User: How can a nanobody's loops cover a surface that mixes oily aromatic rings with charged groups and exposed backbone? The target is a domain of SpaS, a surface presentation of antigens protein from Enterobacteriaceae.

Target sequence: MHIEILSEQTKSDIRNSKLVVMNPTHIAIGIYFNPEIAPAPFISLIETNQCALAVRKYANEVGIPTVRDVKLARKLYKTHTKYSFVDFEHLDEVLRLIVWLEQVENTH

Starting nanobody: QVQLQESGGGLVQPGGSLRLSCAASGLTSRSPVIGWFRQAPGKEREFVAMIFRFADFTDYADSVKGRFTISRDNGKNTVYLQMDSLKPEDTAVYYCAALRPYSSNTRRPENYDSWGQGTQVTVSS

Structure prediction before any mutation:
């Protein structure tokens, strides 16, 4: 899948993301998180189908982690819009994923 | 004690341009988003654009995409709305607003708890 279908704004949103949550062939959800600025994660992008595959490819090229979590990707897609903070109902699940990711990265 | 003040409104011809400014004071790190909204007489406030204060995230209403550009100067605590290719349909009072901390949806005016007084933009031939 060619990353050229992604807009420059979407590429920038990917580079700013902490991770991308994937339902591999259907959904990509970007998550931005900086606890020094805001205590909640932020939905940096939502893409589907061919665009979601392009997001995964571009994220891999620029070193942004992608995480396969079909259930979480579906939940966030149905309950959130791009450029919104993660709501209270999903906050713990997203934060636990971020903590897990940080632990994996630190143990390299 | 967030205080927001808009400026830069005025009367322009169709196809013209204006740049609005939103000077902000008292913003905390917990207020991460500044939005622009507009309200025509007899209508509800509608979302125009938003910008994240500390990252390069911006969003636009479909009706203004490609014509309006939101930007910021954090050194001056000021957010700008550059409005190009103005149409009569853009006539409204324009407000800047700060998002209530922990609010989810950045497009809903009820999620903003600090508002400026507004600046009138009139596009008339």
């Amino acid at each position: 899948m060619h990353i050229e279908i992604l807009s420059e704004q979407t590429k920038s949103d990917i580079r700013n993301s902490k991770l991308v949550v994937m339902n591999p062939t259907h959904i990509a959800i970007g998550i931005y998180f900086n606890p020094e600025i805001a205590p909640a994660p932020f939905i940096s992008l939502i893409e589907t189908n061919q665009c979601a595959l392009a997001v995964r490819k571009y994220a891999n090229e620029v070193g942004i982690p992608t995480v396969r979590d079909v259930k979480l990707a579906r939940k966030l897609y149905k309950t959130h819009t791009k450029y919104s903070f993660v709501d209270f109902e999903h906050l713990d699940e997203v934060l636990r994923l971020i903590v897990w990711l940080e632990q994996v990265e630190n143990t390299h | 004690q967030v205080q927001l003040q808009e400026s830069g409104g005025g009367l322009v011809q169709p196809g013209g341009s204006l740049r609005l400014s939103c000077a902000a004071s008292g913003l905390t790190s917990r207020s991460p988003v500044i939005g622009w909204f507009r309200q025509a007489p007899g209508k509800e406030r509608e979302f125009v654009a938003m910008i994240f204060r500390f990252a390069d995230f911006t969003d636009y209403a479909d009706s203004v995409k490609g014509r309006f550009t939101i930007s910021r100067d954090n050194g001056k605590n000021t957010v700008y709305l550059q409005m190009d290719s103005l149409k009569p349909e853009d006539t409204a009072v324009y407000y800047c607003a700060a998002l209530r901390p922990y609010s989810s949806n950045t497009r809903r005016p009820e999620n903003y708890d600090s508002w400026g007084q507004g600046t009138q933009v009139t596009v008339s031939s």

Reply: The loops must bury nonpolar surface without stranding polar groups. At the start, the binder's CDR2 lies against target Y32, F42 and Y83, while CDR3 hydrogen-bonds to the target backbone at Y83 and F85. Numbering runs sequentially along each chain, not by an antibody scheme. All structures and outcomes here are computed, not measured.

User: Consider D59R in CDR2, where the aspartate rests on target Y83. Does it raise, lower or preserve binding?

Reply: It lowers predicted binding, so the starting design remains the baseline. The mutant has no reliable pose, leaving it unclear whether the added length or the reversed charge matters.

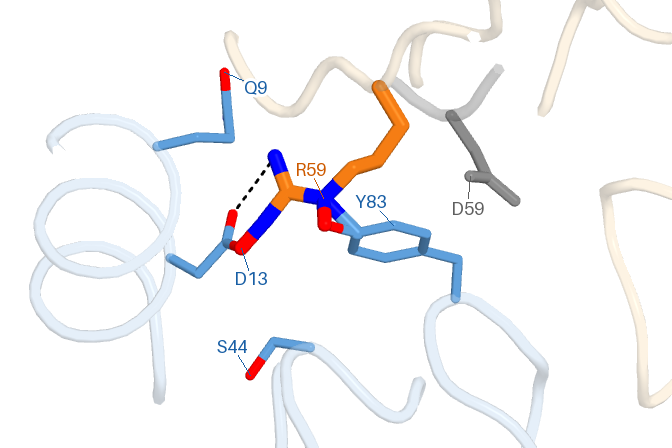
D59R beside target Q9, D13, S44 and Y83, with the old side chain gray, the new one orange and target residues blue. Here and below, any dashes link polar atoms that lie close in one sampled model; the discussion ignores those that don't recur across predictions.

User: Binder F57, in CDR2, touches target D13, N16, Y32, F42, S44 and Y83. Which way does F57L shift affinity?

Reply: Downward; predicted affinity drops, and F57 stays. The mutant cannot be placed with confidence, but leucine plausibly covers less of this broad patch than a flat ring does.

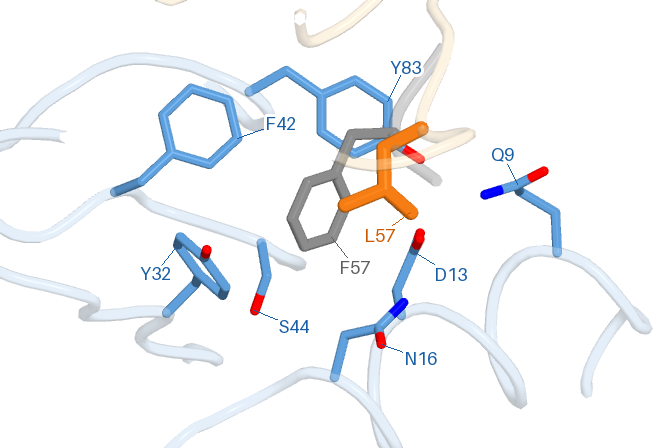
F57L, laid onto the earlier design's pose, with target Q9, D13, N16, Y32, F42, S44 and Y83.

User: Nearby, binder F54 leans on target I37. Would F54V hurt binding?

Reply: No, it is predicted to help, and V54 enters the baseline. Valine still meets I37, and binder T106 gains contact with target F85. A compact branched group seems sufficient against this aliphatic neighbor.

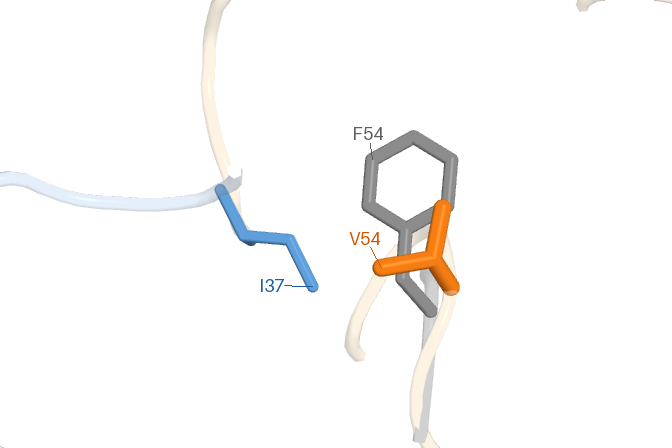
F54V next to target I37.

User: In CDR3, S103 only grazes target F85. Is the S103Y mutant a poorer binder than the baseline?

Reply: Yes, poorer in the predictions, so it is dropped. Tyrosine likewise just skims F85. Binder S104 gains a backbone hydrogen bond to target S84 but loses one to F85, and binder V33 and T106 come off F85. The ring may unsettle the loop while burying little itself.

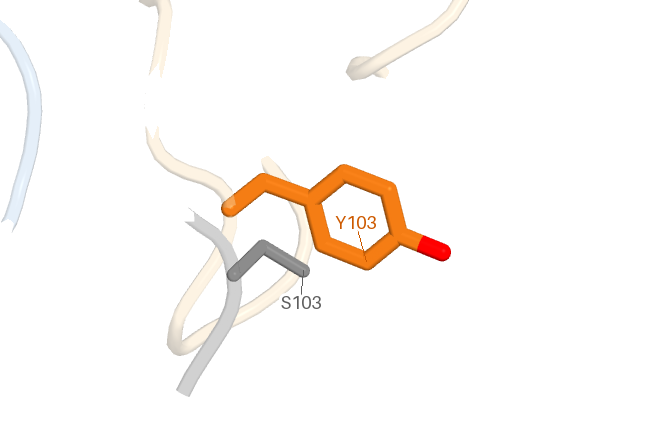
S103Y, with no target residue close enough to be drawn.

User: Binder S104 hydrogen-bonds to the backbone of target F85 through its own backbone and its side chain. Is S104N a gain or a loss?

Reply: A predicted loss, and serine stays. Asparagine keeps the backbone pairing and lies against F85, but the side-chain bond disappears, as does binder T106's contact with F85. A small hydroxyl probably fits better here.

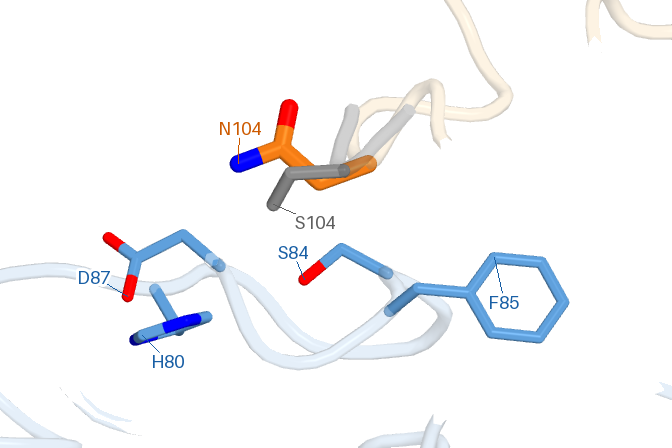
S104N among target H80, S84, F85 and D87.

User: Consider T58Y in CDR2, where threonine hardly reaches target Y83. Does it raise, lower or preserve binding?

Reply: It raises predicted binding and joins V54 in the baseline. Y58 settles against Q9 on a target helix and hydrogen-bonds to it through the binder backbone. This likely extends the interface from a position that contributed little.

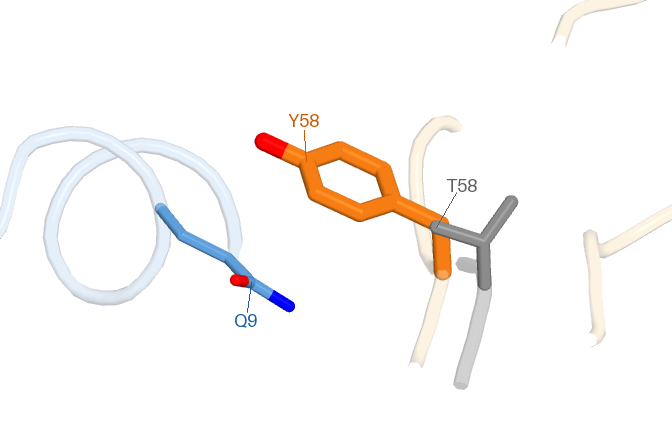
T58Y alongside target Q9.

User: Return to binder S103 and its slight contact with target F85. Predict how S103N shifts affinity.

Reply: In neither direction; predicted affinity is about the same, and the baseline stands. Asparagine touches target D87, while binder S104 loses a hydrogen bond to the F85 backbone. The two effects may cancel.

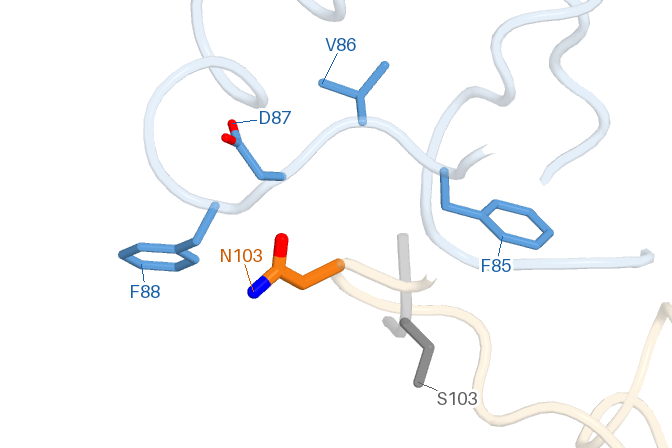
S103N, with the old binder laid onto the new pose, near target F85, V86, D87 and F88.

User: P32 in CDR1 sits against target A38 and F85. Would P32W hurt binding?

Reply: Yes, it is predicted to hurt badly, so proline is retained. No trustworthy pose emerges. Tryptophan may be too large for the space, and removing proline may also loosen the loop.

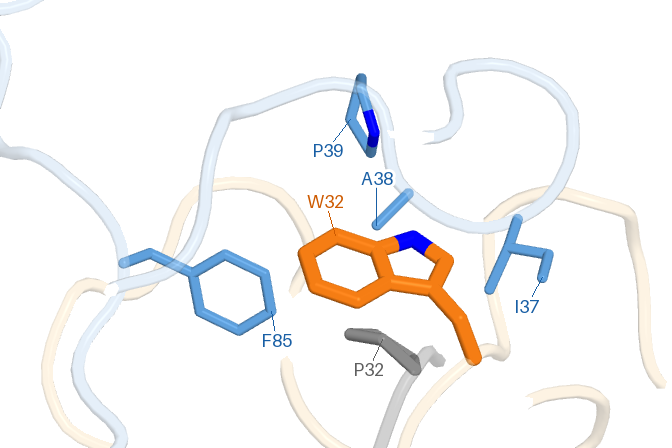
P32W with target I37, A38, P39 and F85.

User: Is D59G, which removes the binder side chain resting on target Y83, a poorer binder than the baseline?

Reply: Yes, it is modelled as poorer and is set aside. Glycine only brushes target Q9 and Y83. Binder F47 and F57 gain contact with Y83, and F52 with I37, but M50 leaves Y83, P32 leaves A38 and A55 leaves Y32. The aspartate may help hold these neighbors in position.

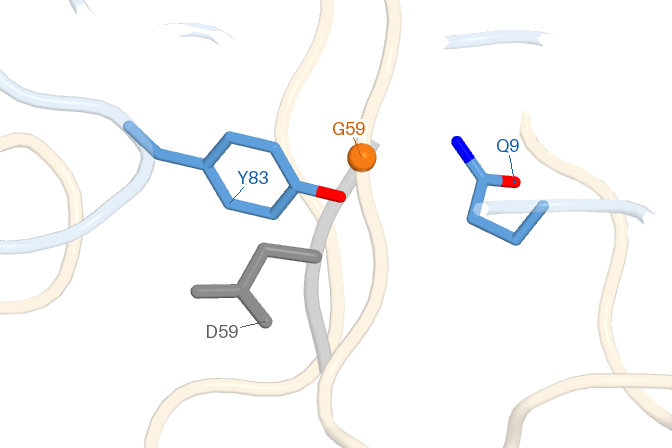
D59G near target Q9 and Y83.

User: In CDR2, the methyl of A55 touches target Y32. Is A55G a gain or a loss?

Reply: A predicted gain, carried forward with V54 and Y58. Glycine makes no lasting target contact, so contacts do not explain this. Its backbone freedom may let the CDR2 turn relax.

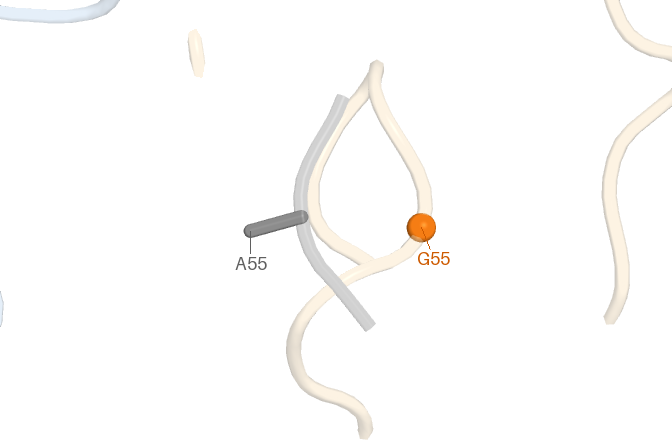
A55G, with the old binder laid onto the new pose and no target residue near enough to be drawn.

User: Consider V54F and Y58T together. Binder V54 touches target I37, and Y58 contacts and hydrogen-bonds to Q9. Does the pair raise, lower or preserve binding?

Reply: It sharply lowers predicted binding, and the baseline is unchanged. The pose is too uncertain to read. The drop agrees with the earlier gains at these positions, but cannot be divided between the two reversions.

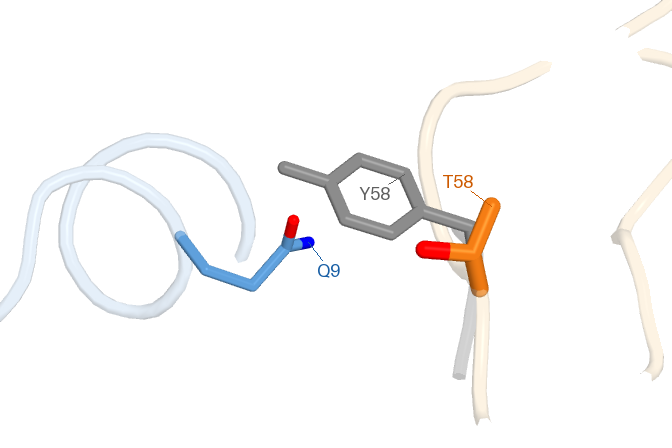
Y58T, one of the paired replacements, beside target Q9.

User: Binder S104 still hydrogen-bonds to the target's F85 backbone. Which way does S104R move affinity?

Reply: Downward in the predictions, so serine remains. Arginine forms a salt bridge with target D87, touches T79 and H80, and makes backbone-involving hydrogen bonds with T79, T81 and S84. Binder F52, F57 and Y102 also gain contacts, though the F85 bonds vanish. The contacts alone do not explain the decline; as with asparagine, a larger side chain may simply fit less well.

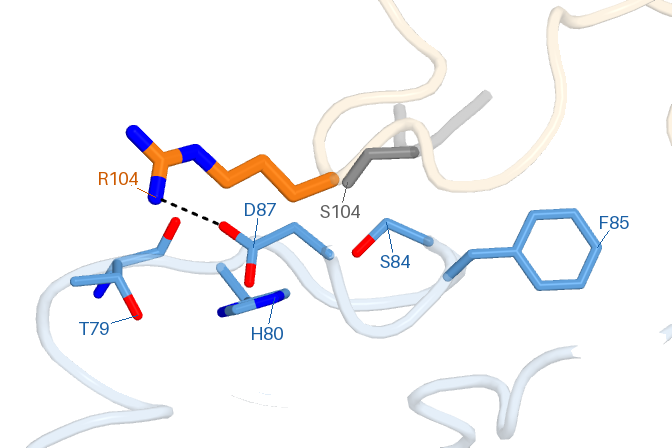
S104R amid target T79, H80, S84, F85 and D87.

User: Would D59S, putting a small polar group where the binder's aspartate meets target Y83, hurt binding?

Reply: Yes, predicted binding falls steeply, and D59 stays. Serine still touches Y83, and the only contact lost is binder P32 with target A38, which hardly accounts for so large a drop.

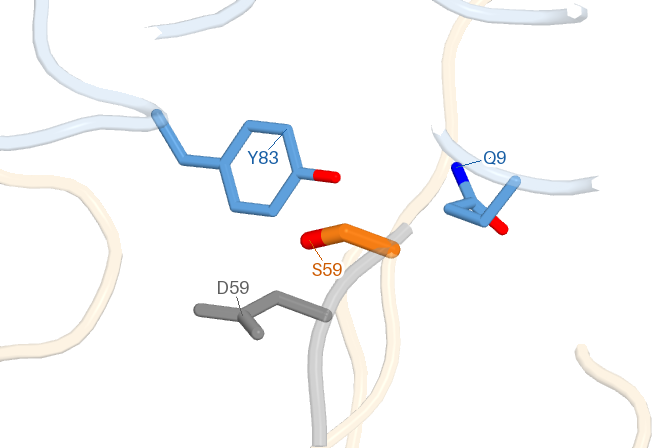
D59S with target Q9 and Y83.

User: On the present baseline, binder F57 touches target D13, N16, Y32, F42 and S44. Is F57L a poorer binder in this setting?

Reply: Yes, far poorer by prediction, so phenylalanine is kept. Leucine holds D13, Y32 and F42 but misses N16 and S44, while binder T106 picks up F42. This supports the idea that the patch needs the ring's breadth.

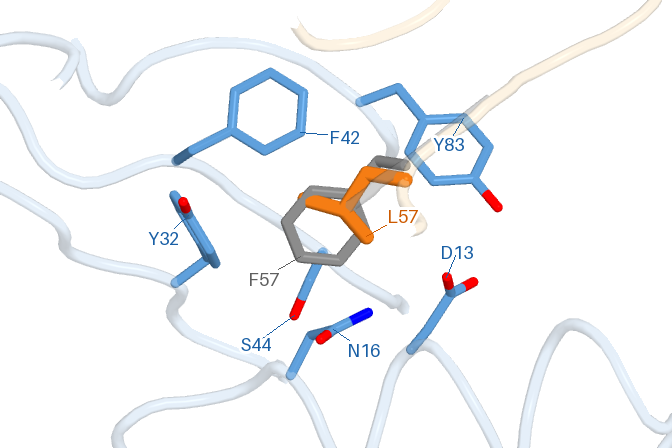
F57L against target D13, N16, Y32, F42, S44 and Y83.

User: D56 in CDR2 scarcely touches target N16, and T106 in CDR3 hydrogen-bonds to the target's Y83 backbone. Is D56G with T106N a gain or a loss?

Reply: A predicted gain, and both enter the baseline. G56 lightly brushes target D13 and N16. N106 lies against Y83, hydrogen-bonds to the backbone of K82 and Y83, and bonds to T81 through its own backbone. Binder V33 gains F42, F57 gains Y83, F52 trades F85 for I37, and S104 gives up its bonds to F85.

The amide may suit the exposed backbone, and removing an acid near target D13 may ease repulsion. Neither replacement appears alone, so neither can take the credit.

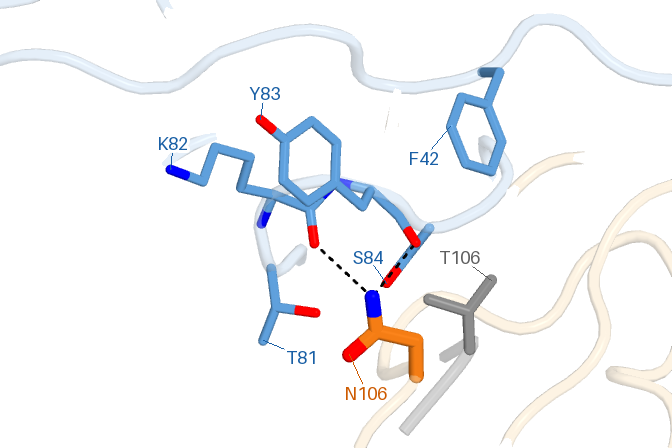
T106N, one of the paired replacements, with target F42, T81, K82, Y83 and S84.

User: Consider D59N, which keeps the shape of the binder side chain on target Y83 but removes its charge. Does it raise, lower or preserve binding?

Reply: It lowers predicted binding and is not adopted. Asparagine still touches Y83, but binder N106 no longer lies against that ring. Since arginine, glycine and serine also fare worse, the carboxylate itself probably matters, although no salt bridge is seen.

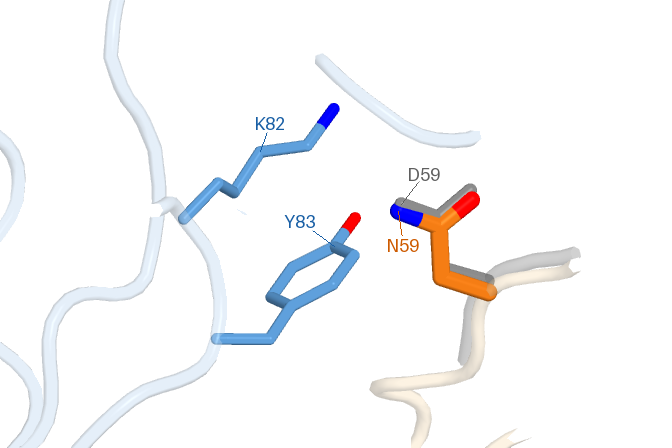
D59N next to target K82 and Y83.

User: Which design is best overall?

Reply: The one carrying F54V, A55G, D56G, T58Y and T106N. Its predicted binding is far better than the start's, and its modelled interface is confident.

Final sequence: QVQLQESGGGLVQPGGSLRLSCAASGLTSRSPVIGWFRQAPGKEREFVAMIFRVGGFYDYADSVKGRFTISRDNGKNTVYLQMDSLKPEDTAVYYCAALRPYSSNNRRPENYDSWGQGTQVTVSS

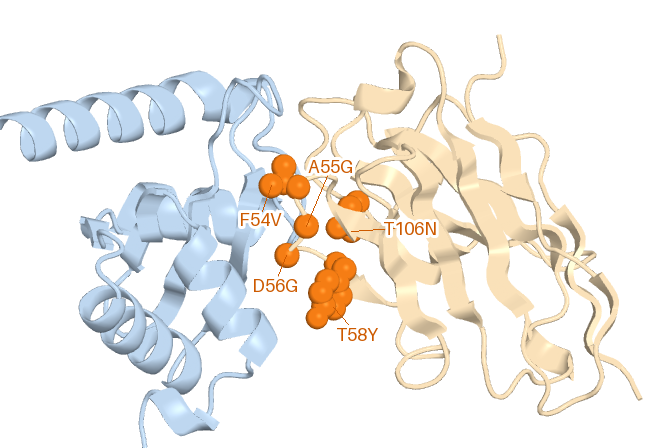
The whole final complex, target pale blue and binder pale orange, with side chains that differ from the start as orange spheres.

User: What does this target want from a binder?

Reply: The predictions favor nonpolar cover over its aromatic patch. Binder F57 spans Y32, F42, Y83 and their polar neighbors, supported by F52 and M50, while P32, V33 and L99 meet target F85. In CDR2 they also favor a compact V54 on target I37, glycine at 55, Y58 against Q9 and an acidic D59 beside Y83.

Along the target's T79 to F85 loop, they favor small polar partners for the backbone. Binder S103 now pairs with F85, S104 bonds with T79, T81 and S84, and N106, favored together with G56, bonds with T81 through Y83. Binder Y102 covers target P39, A40, D87, F88 and L91, though its position is never varied.

They disfavor bulky replacements at binder positions 32, 103 and 104, leucine at 57 and every tested substitute for D59. Extra contacts, even a salt bridge, do not guarantee better predicted binding.